# Fitting a helical minibinder to MraZ

The target is MraZ, a bacterial transcriptional regulator, here from Eubacteriales. The site considered spans helices, strands and loops, and mixes hydrophobic side chains with charged and polar ones.

Target sequence: MISFVKRPKKKIAFSASIQYNLNKSGERWREVEQSGLPLLPGQAVMLIGEYQHNIDPKGRVIVPAKFREDLGERFYITKGLDGCLFVLSGVEWERLQEKIRQMPISKARGLQRFFFSGAAEVEPDKQGRVLIPQQLRDYAQIQKDVAVIGASSRAEIWDAARWAEFNSGLTEESIAEAMDILEL

Starting binder, a two-helix design of 70 residues: DFEEFIRLYEMFQRLQELREEIEDKLLESGGENPPDYRRAYRILSILANYVFRRMQRYLERFAEEEEEDQ

Predicted complex (target, then binder):
């Protein structure tokens, strides 16, 4: 038990450490029922973490192995909000399509063009890299350094400098403002 | 310490869920983003990142404690 708590390192280990600790909490709550343990707080596996990588000359970026466990062997990259790229599993991709399909046709056509016309279905190579098409790289203004982050149900790919700028809004004032709006 | 980390993790999950709910409302508006929803989306993103950074510091502290126990 004791050595089992000793820890993984760095950012990749961050995701593994979270899964380990969630399982341990679930085991404590489910000591009576073994067969149901994976259904506790870790029931839905979340994409979480931040990884810094480079885009190579062909336009390929590593998707962390931990994210690929949740995304599957084939997944989708499309335009995201705030100038990032969304990385969606097949399930999440279908969910997005269904949301748009339920909208009035006039709104749905614009969203279909935004999300679907430039989307890429990708399969990582042996090194875990996926090709990001040029048009998606242009949309996200990806230069060389990228941040691949977990956002719960999806991953996001950002140009590293733009990600840093986006995060530069973290001030005590902006946090207080956010808490007021959310009534926290 | 571990309990606080778990609390932050649950808060991060909740913030991301709220962010996705606002995202749905932005999509439903057809690209004419009401200022309140777009502002809320950005603020939720900032909060989620703040919580994530605090979680990251706990993991760093756990790693440091492991090294000190050598």
């Amino acid at each position: 038990m004791i050595s089992f708590v000793k820890r993984p390192k760095k950012k990749i280990a961050f995701s593994a450490s979270i899964q380990y600790n969630l399982n341990k909490s679930g085991e404590r709550w489910r000591e009576v029922e073994q067969s149901g343990l994976p259904l506790l707080p870790g029931q839905a596996v979340m994409l979480i973490g931040e990884y810094q990588h480079n885009i190579d000359p062909k336009g390929r970026v590593i998707v962390p192995a931990k994210f690929r466990e949740d995304l599957g062997e084939r997944f989708y990259i499309t335009k995201g909000l705030d100038g990032c790229l969304f990385v969606l599993s097949g399930v999440e991709w279908e969910r997005l399509q269904e949301k748009i399909r339920q909208m009035p046709i006039s709104k749905a056509r614009g969203l279909q063009r935004f999300f679907f016309s430039g989307a890429a279905e990708v399969e990582p190579d042996k090194q875990g890299r996926v090709l990001i098409p040029q048009q998606l790289r242009d949309y996200a203004q990806i230069q060389k350094d990228v941040a691949v982050i977990g956002a719960s149900s999806r991953a996001e790919i950002w140009d590293a400098a733009r990600w840093a700028e986006f995060n530069s809004g973290l001030t005590e004032e902006s946090i207080a403002e956010a808490m007021d709006i959310l009534e926290l | 310490d571990f309990e606080e980390f778990i609390r932050l993790y649950e808060m991060f999950q909740r913030l991301q869920e709220l962010r996705e709910e606002i995202e749905d409302k932005l999509l439903e508006s057809g690209g004419e983003n009401p200022p309140d929803y777009r502002r809320a989306y950005r603020i939720l993103s900032i909060l989620a990142n703040y919580v994530f950074r605090r979680m990251q510091r706990y993991l760093e502290r756990f790693a440091e404690e492991e090294e000190e126990d050598q």

All structures are predictions, and every change in ranking is computed from them rather than measured. Each mutant is made from and compared with the baseline, the best design so far. Replacements are always in the binder.

## Helix 1's end and helix 2

The first mutant changes leucine 27 to glutamine in helix 1. The starting design has no reliable placement on MraZ, so its contacts are unknown. The mutant ranks lower and is also unplaced, leaving no structural explanation.

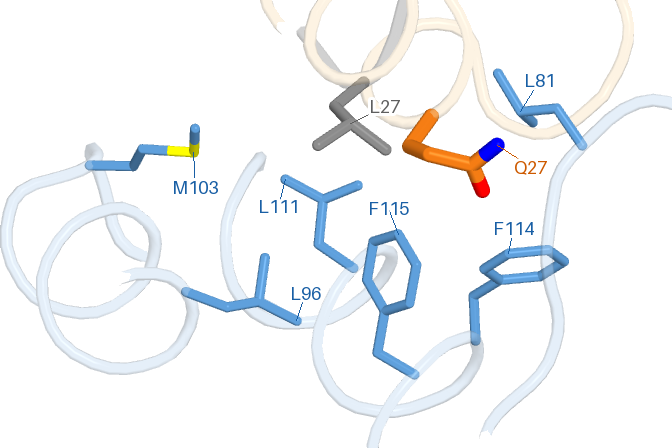
Leucine 27 (gray) to glutamine (orange), with target residues including Leu111 and Phe115 in blue. Only one of the repeated predictions is pictured each time, with dashes for its possible hydrogen bonds; the description keeps to bonds found in a majority of the models.

Changing arginine 42 to glutamate reverses a charge in helix 2. The ranking holds about level. Glu42 rests against target Phe166 but lies near the negative Asp82, where repulsion may offset any gain.

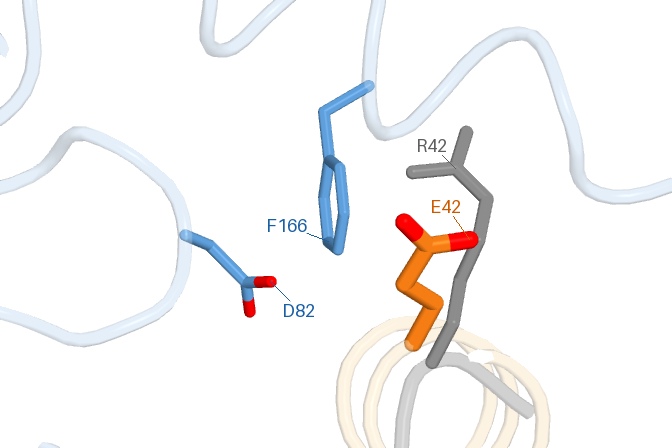
Arginine 42 to glutamate, with target Asp82 and Phe166.

Still on the starting design, arginine 42 to asparagine comes with arginine 53 to glutamine. The pair ranks worse. With no trustworthy pose, neither lost charge can be singled out.

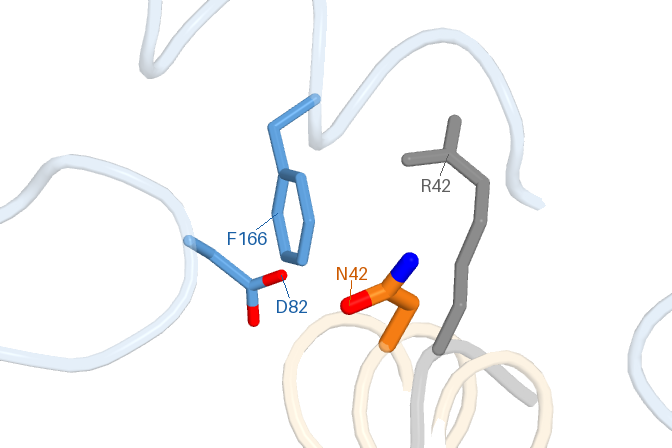
Arginine 42 to asparagine, with target Asp82 and Phe166.

Alanine 40 to lysine puts a long, charged side chain in helix 2. This mutant ranks far higher and becomes the baseline. The binder now has a defined pose, with Lys40 against target Ile181. Lysine's hydrocarbon stem plausibly reaches a surface that alanine cannot.

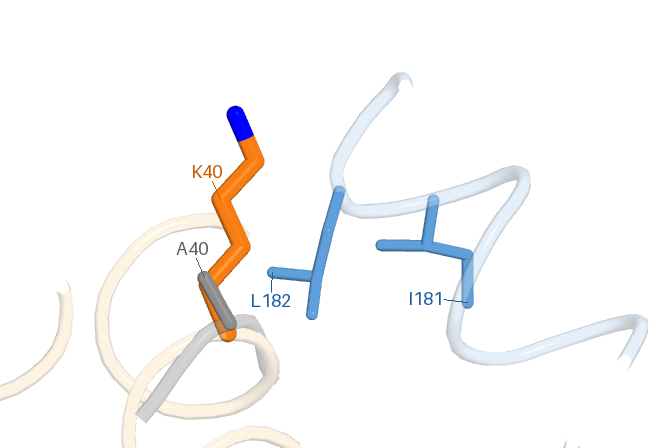
Alanine 40 to lysine, with target Ile181 and Leu182.

## Polar contacts on both helices

Isoleucine 6 to arginine is paired with glutamate 20 to glutamine. Ile6 has no consistent partner, while Glu20 hydrogen-bonds to target Ser153. The result ranks lower. Arg6 finds no partner, and Gln20 only grazes target Lys99, Ser153 and Arg154. The binder shifts, bringing Leu44 onto target Ile181 and Ile46 onto Gly169, apparently without compensating. Either replacement could be responsible.

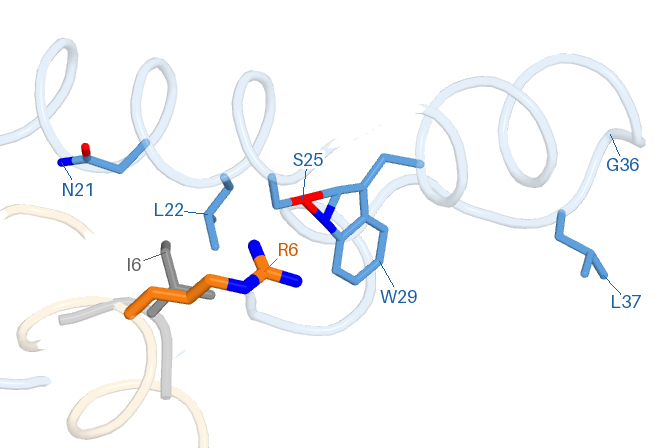
Isoleucine 6 to arginine, with target Asn21, Leu22 and Trp29.

Next come arginine 39 to glutamine and glutamate 67 to glutamine. Arg39 forms a salt bridge with target Glu177; Glu67 makes no lasting contact. This mutant ranks far worse. Gln39 loses touch with MraZ, Gln67 merely brushes target Lys10, and binder Glu23 leaves target Phe86. The lost charge pair is the likeliest cause, though it is not tested alone.

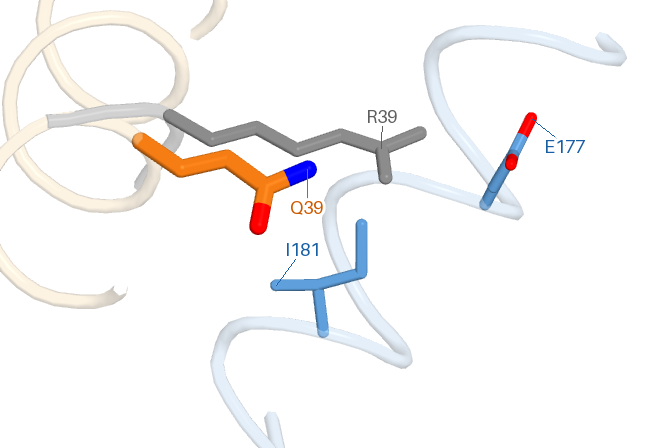
Arginine 39 to glutamine, with target Glu177 and Ile181.

## Around target Met46 and Ile48

Phenylalanine 12 to tyrosine accompanies leucine 59 to serine. The old residues touch target Ile48 and Phe14, respectively. The mutant ranks higher, and both replacements enter the baseline. In a shifted pose, Tyr12 covers target Met46 as well as Ile48, Ser59 has no stable contact, and binder Glu23 leaves target Phe86. Broader ring packing may explain the gain, but the serine could contribute.

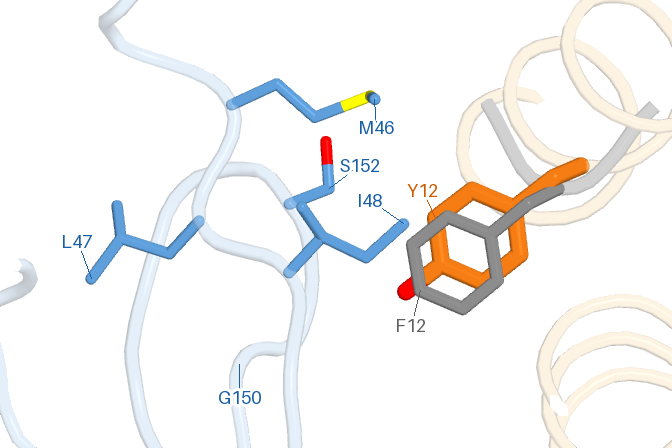
Phenylalanine 12 to tyrosine, with target Met46, Ile48 and Gly150.

Tyrosine 9 to phenylalanine comes with aspartate 69 to alanine. Tyr9 lies against target Met46, and Asp69 has no regular partner. The rank hardly moves. Phe9 adds target Ile48, while Ala69 stays unengaged. As the binder shifts, Ile46 gains target Gly169 and Asp24 loses target Lys99, perhaps an even trade.

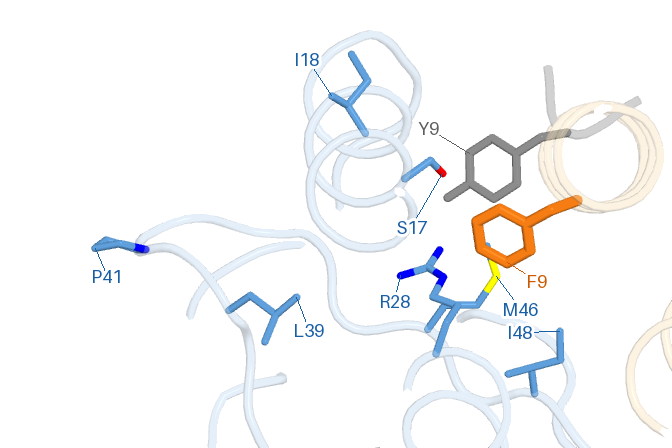
Tyrosine 9 to phenylalanine, with target Met46 and Ile48.

## Target Leu111, Phe115 and the Ser153 loop

Glutamate 28 to leucine is combined with glutamate 68 to leucine. Glu28 hydrogen-bonds through its backbone to target Lys107, whereas Glu68 has no steady partner. This mutant ranks about the same. Leu28 keeps that bond, which needs no particular side chain, and adds target Met103; Leu68 remains unengaged. The extra packing seems to be worth little.

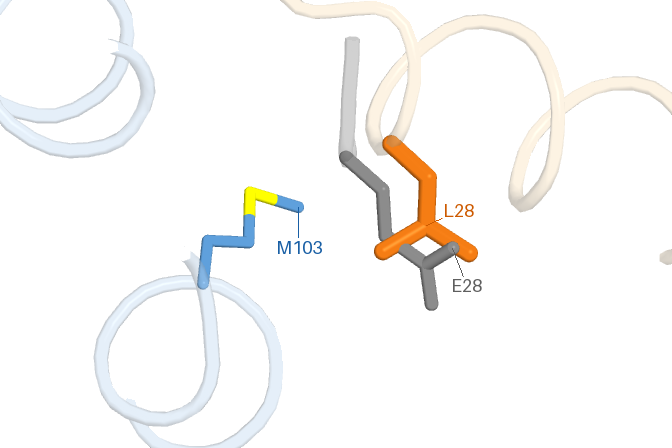
Glutamate 28 to leucine, with target Met103.

Leucine 27 to phenylalanine comes with phenylalanine 62 to methionine. Leu27 sits against target Leu111 and Phe115, and Phe62 lacks a lasting contact. The ranking is essentially unchanged. Phe27 keeps both partners and adds Leu96, while Met62 gains none. Binder Ser59 hydrogen-bonds to target Asn21, but Gln16, Glu23 and Asp24 lose their packing on target Ala151, Leu81 and Lys99, possibly cancelling the gains.

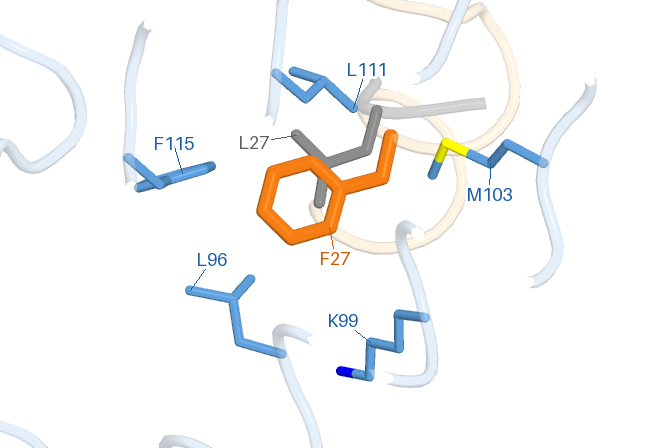
Leucine 27 to phenylalanine, with target Leu96, Leu111 and Phe115.

Glutamate 20 to alanine trims the side chain that bonds to target Ser153. The mutant ranks roughly level with the baseline. Ala20 has no stable contact, and the shifted binder's Asp24 leaves target Lys99. The hydrogen bond therefore looks dispensable, so its loss alone is a poor explanation for the earlier Gln20 mutant's drop.

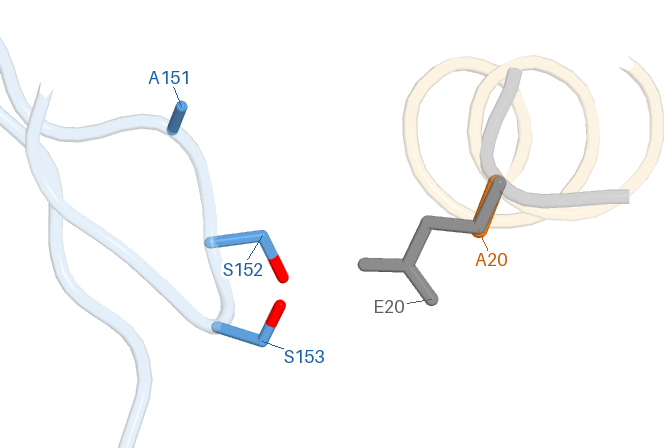
Glutamate 20 to alanine, with target Ala151, Ser152 and Ser153.

Glutamate 28 to tryptophan revisits the residue whose backbone bonds to target Lys107. It ranks about the same. Trp28 spreads over target Leu96, Lys99, Ile100, Met103 and Leu111. The pose moves: binder Glu20 bonds to target Ser152, but Asp24 and Leu27 lose target Lys99 and Leu111. The large ring may simply take over its neighbours' packing.

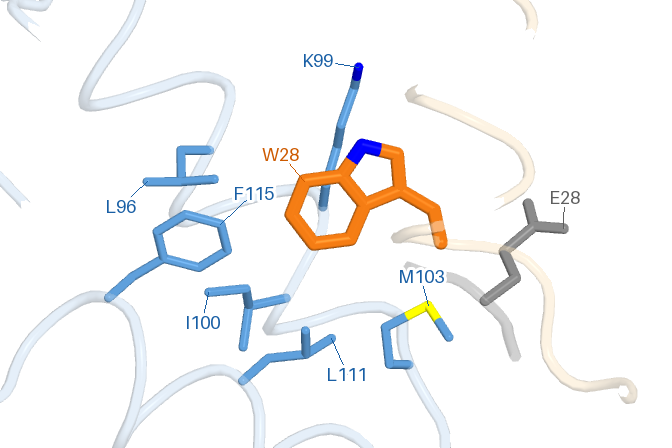
Glutamate 28 to tryptophan, with target Leu96, Lys99, Met103 and Leu111.

## The target's helical surfaces

Isoleucine 46 to valine accompanies glutamate 60 to alanine. Ile46 touches target Phe166 and Leu170; Glu60 has no consistent partner. Little changes in the ranking. Val46 keeps both contacts and adds Asn167, Ala60 gains none, and a shift separates binder Asp24 from target Lys99. Valine appears to do much the same job as isoleucine.

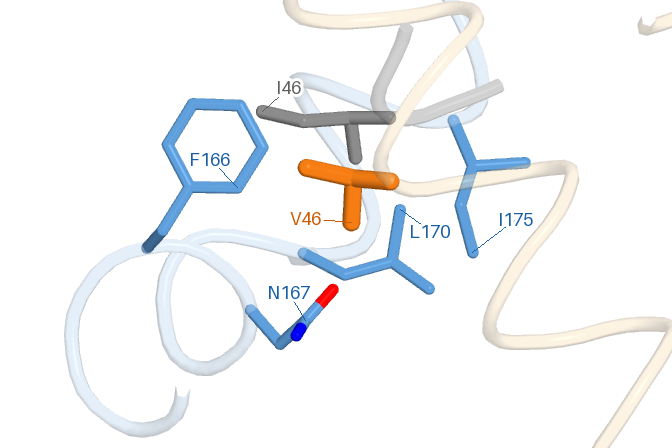
Isoleucine 46 to valine, with target Phe166, Asn167 and Leu170.

Leucine 27 to valine is paired with arginine 53 to serine. Leu27 contacts target Leu111 and Phe115, while Arg53 only skims Asn167. The mutant ranks far lower and can no longer be placed reliably. Valine may be too short for a patch that accepts leucine and phenylalanine, although losing Arg53 could matter too.

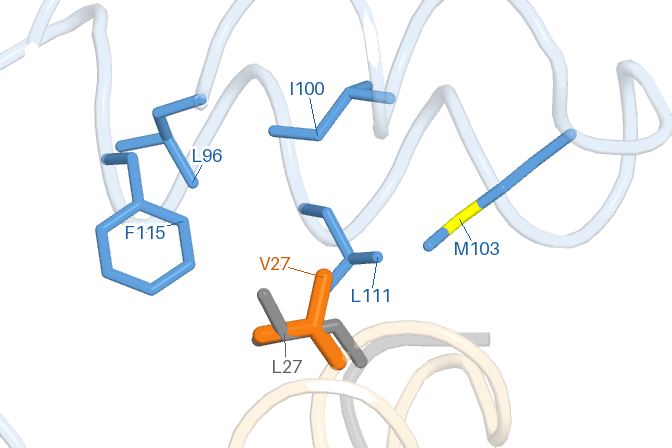
Leucine 27 to valine, with target Leu96, Leu111 and Phe115.

Isoleucine 43 to leucine comes with isoleucine 46 to glutamine. Ile43 rests on target Ala178 and Leu182, and Ile46 on Phe166 and Leu170. This mutant ranks better and becomes the baseline. Leu43 adds target Ile181, while Gln46 retains the packing and hydrogen-bonds to the backbone of Phe166. The binder shifts, setting Arg39 on target Ile181 and Leu47 on Leu170, though Asp24 stops packing against target Lys99. Wider packing and the amide's new bond probably help, but their shares cannot be separated.

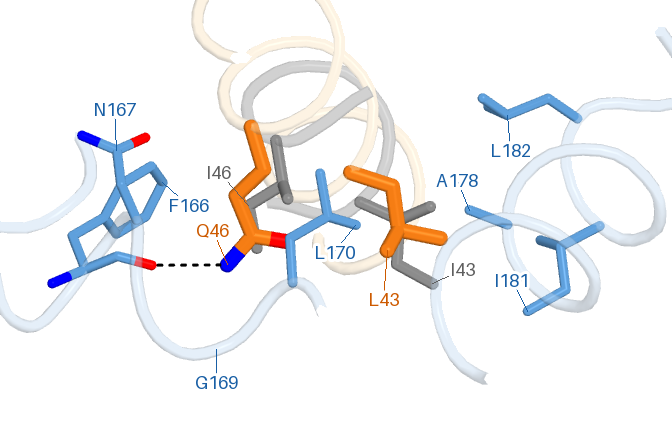
Isoleucine 43 to leucine and isoleucine 46 to glutamine, with target Phe166, Leu170, Ala178, Ile181 and Leu182.

## The whole interface

That mutant is the best design overall, carrying Tyr12, Lys40, Leu43, Gln46 and Ser59. It ranks far higher than the start, and its interface is predicted with confidence.

Final sequence: DFEEFIRLYEMYQRLQELREEIEDKLLESGGENPPDYRRKYRLLSQLANYVFRRMQRYSERFAEEEEEDQ

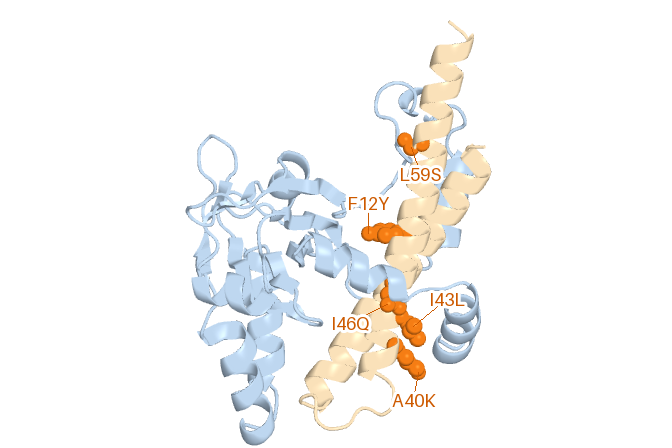
The final complex, with MraZ pale blue, the binder pale orange and side chains that differ from the start as orange spheres.

On helix 1, the predictions favor aromatic rings at positions 9 and 12 against target Met46 and Ile48; in the final model, Tyr12 also bonds to the backbone of target Gly150. Position 27 suits a sizeable hydrophobic residue, leucine or phenylalanine, beside target Phe115. Binder Arg19, Glu23 and Asp24 pair with the opposite charges of target Glu156, Arg154 and Lys99.

On helix 2, they favor lysine at 40, the clearest single gain, and leucine at 43, both lying against target Ile181 and Leu182. Alongside these, glutamine at 46 both packs and hydrogen-bonds at target Phe166.

The predictions argue against glutamine at 27. With less certainty, because the replacements come in pairs, they also disfavor valine there and the removal of Arg39 or Arg53, the latter ending in a salt bridge with target Glu50. Extra hydrophobic bulk at 28 adds contacts but no predicted benefit.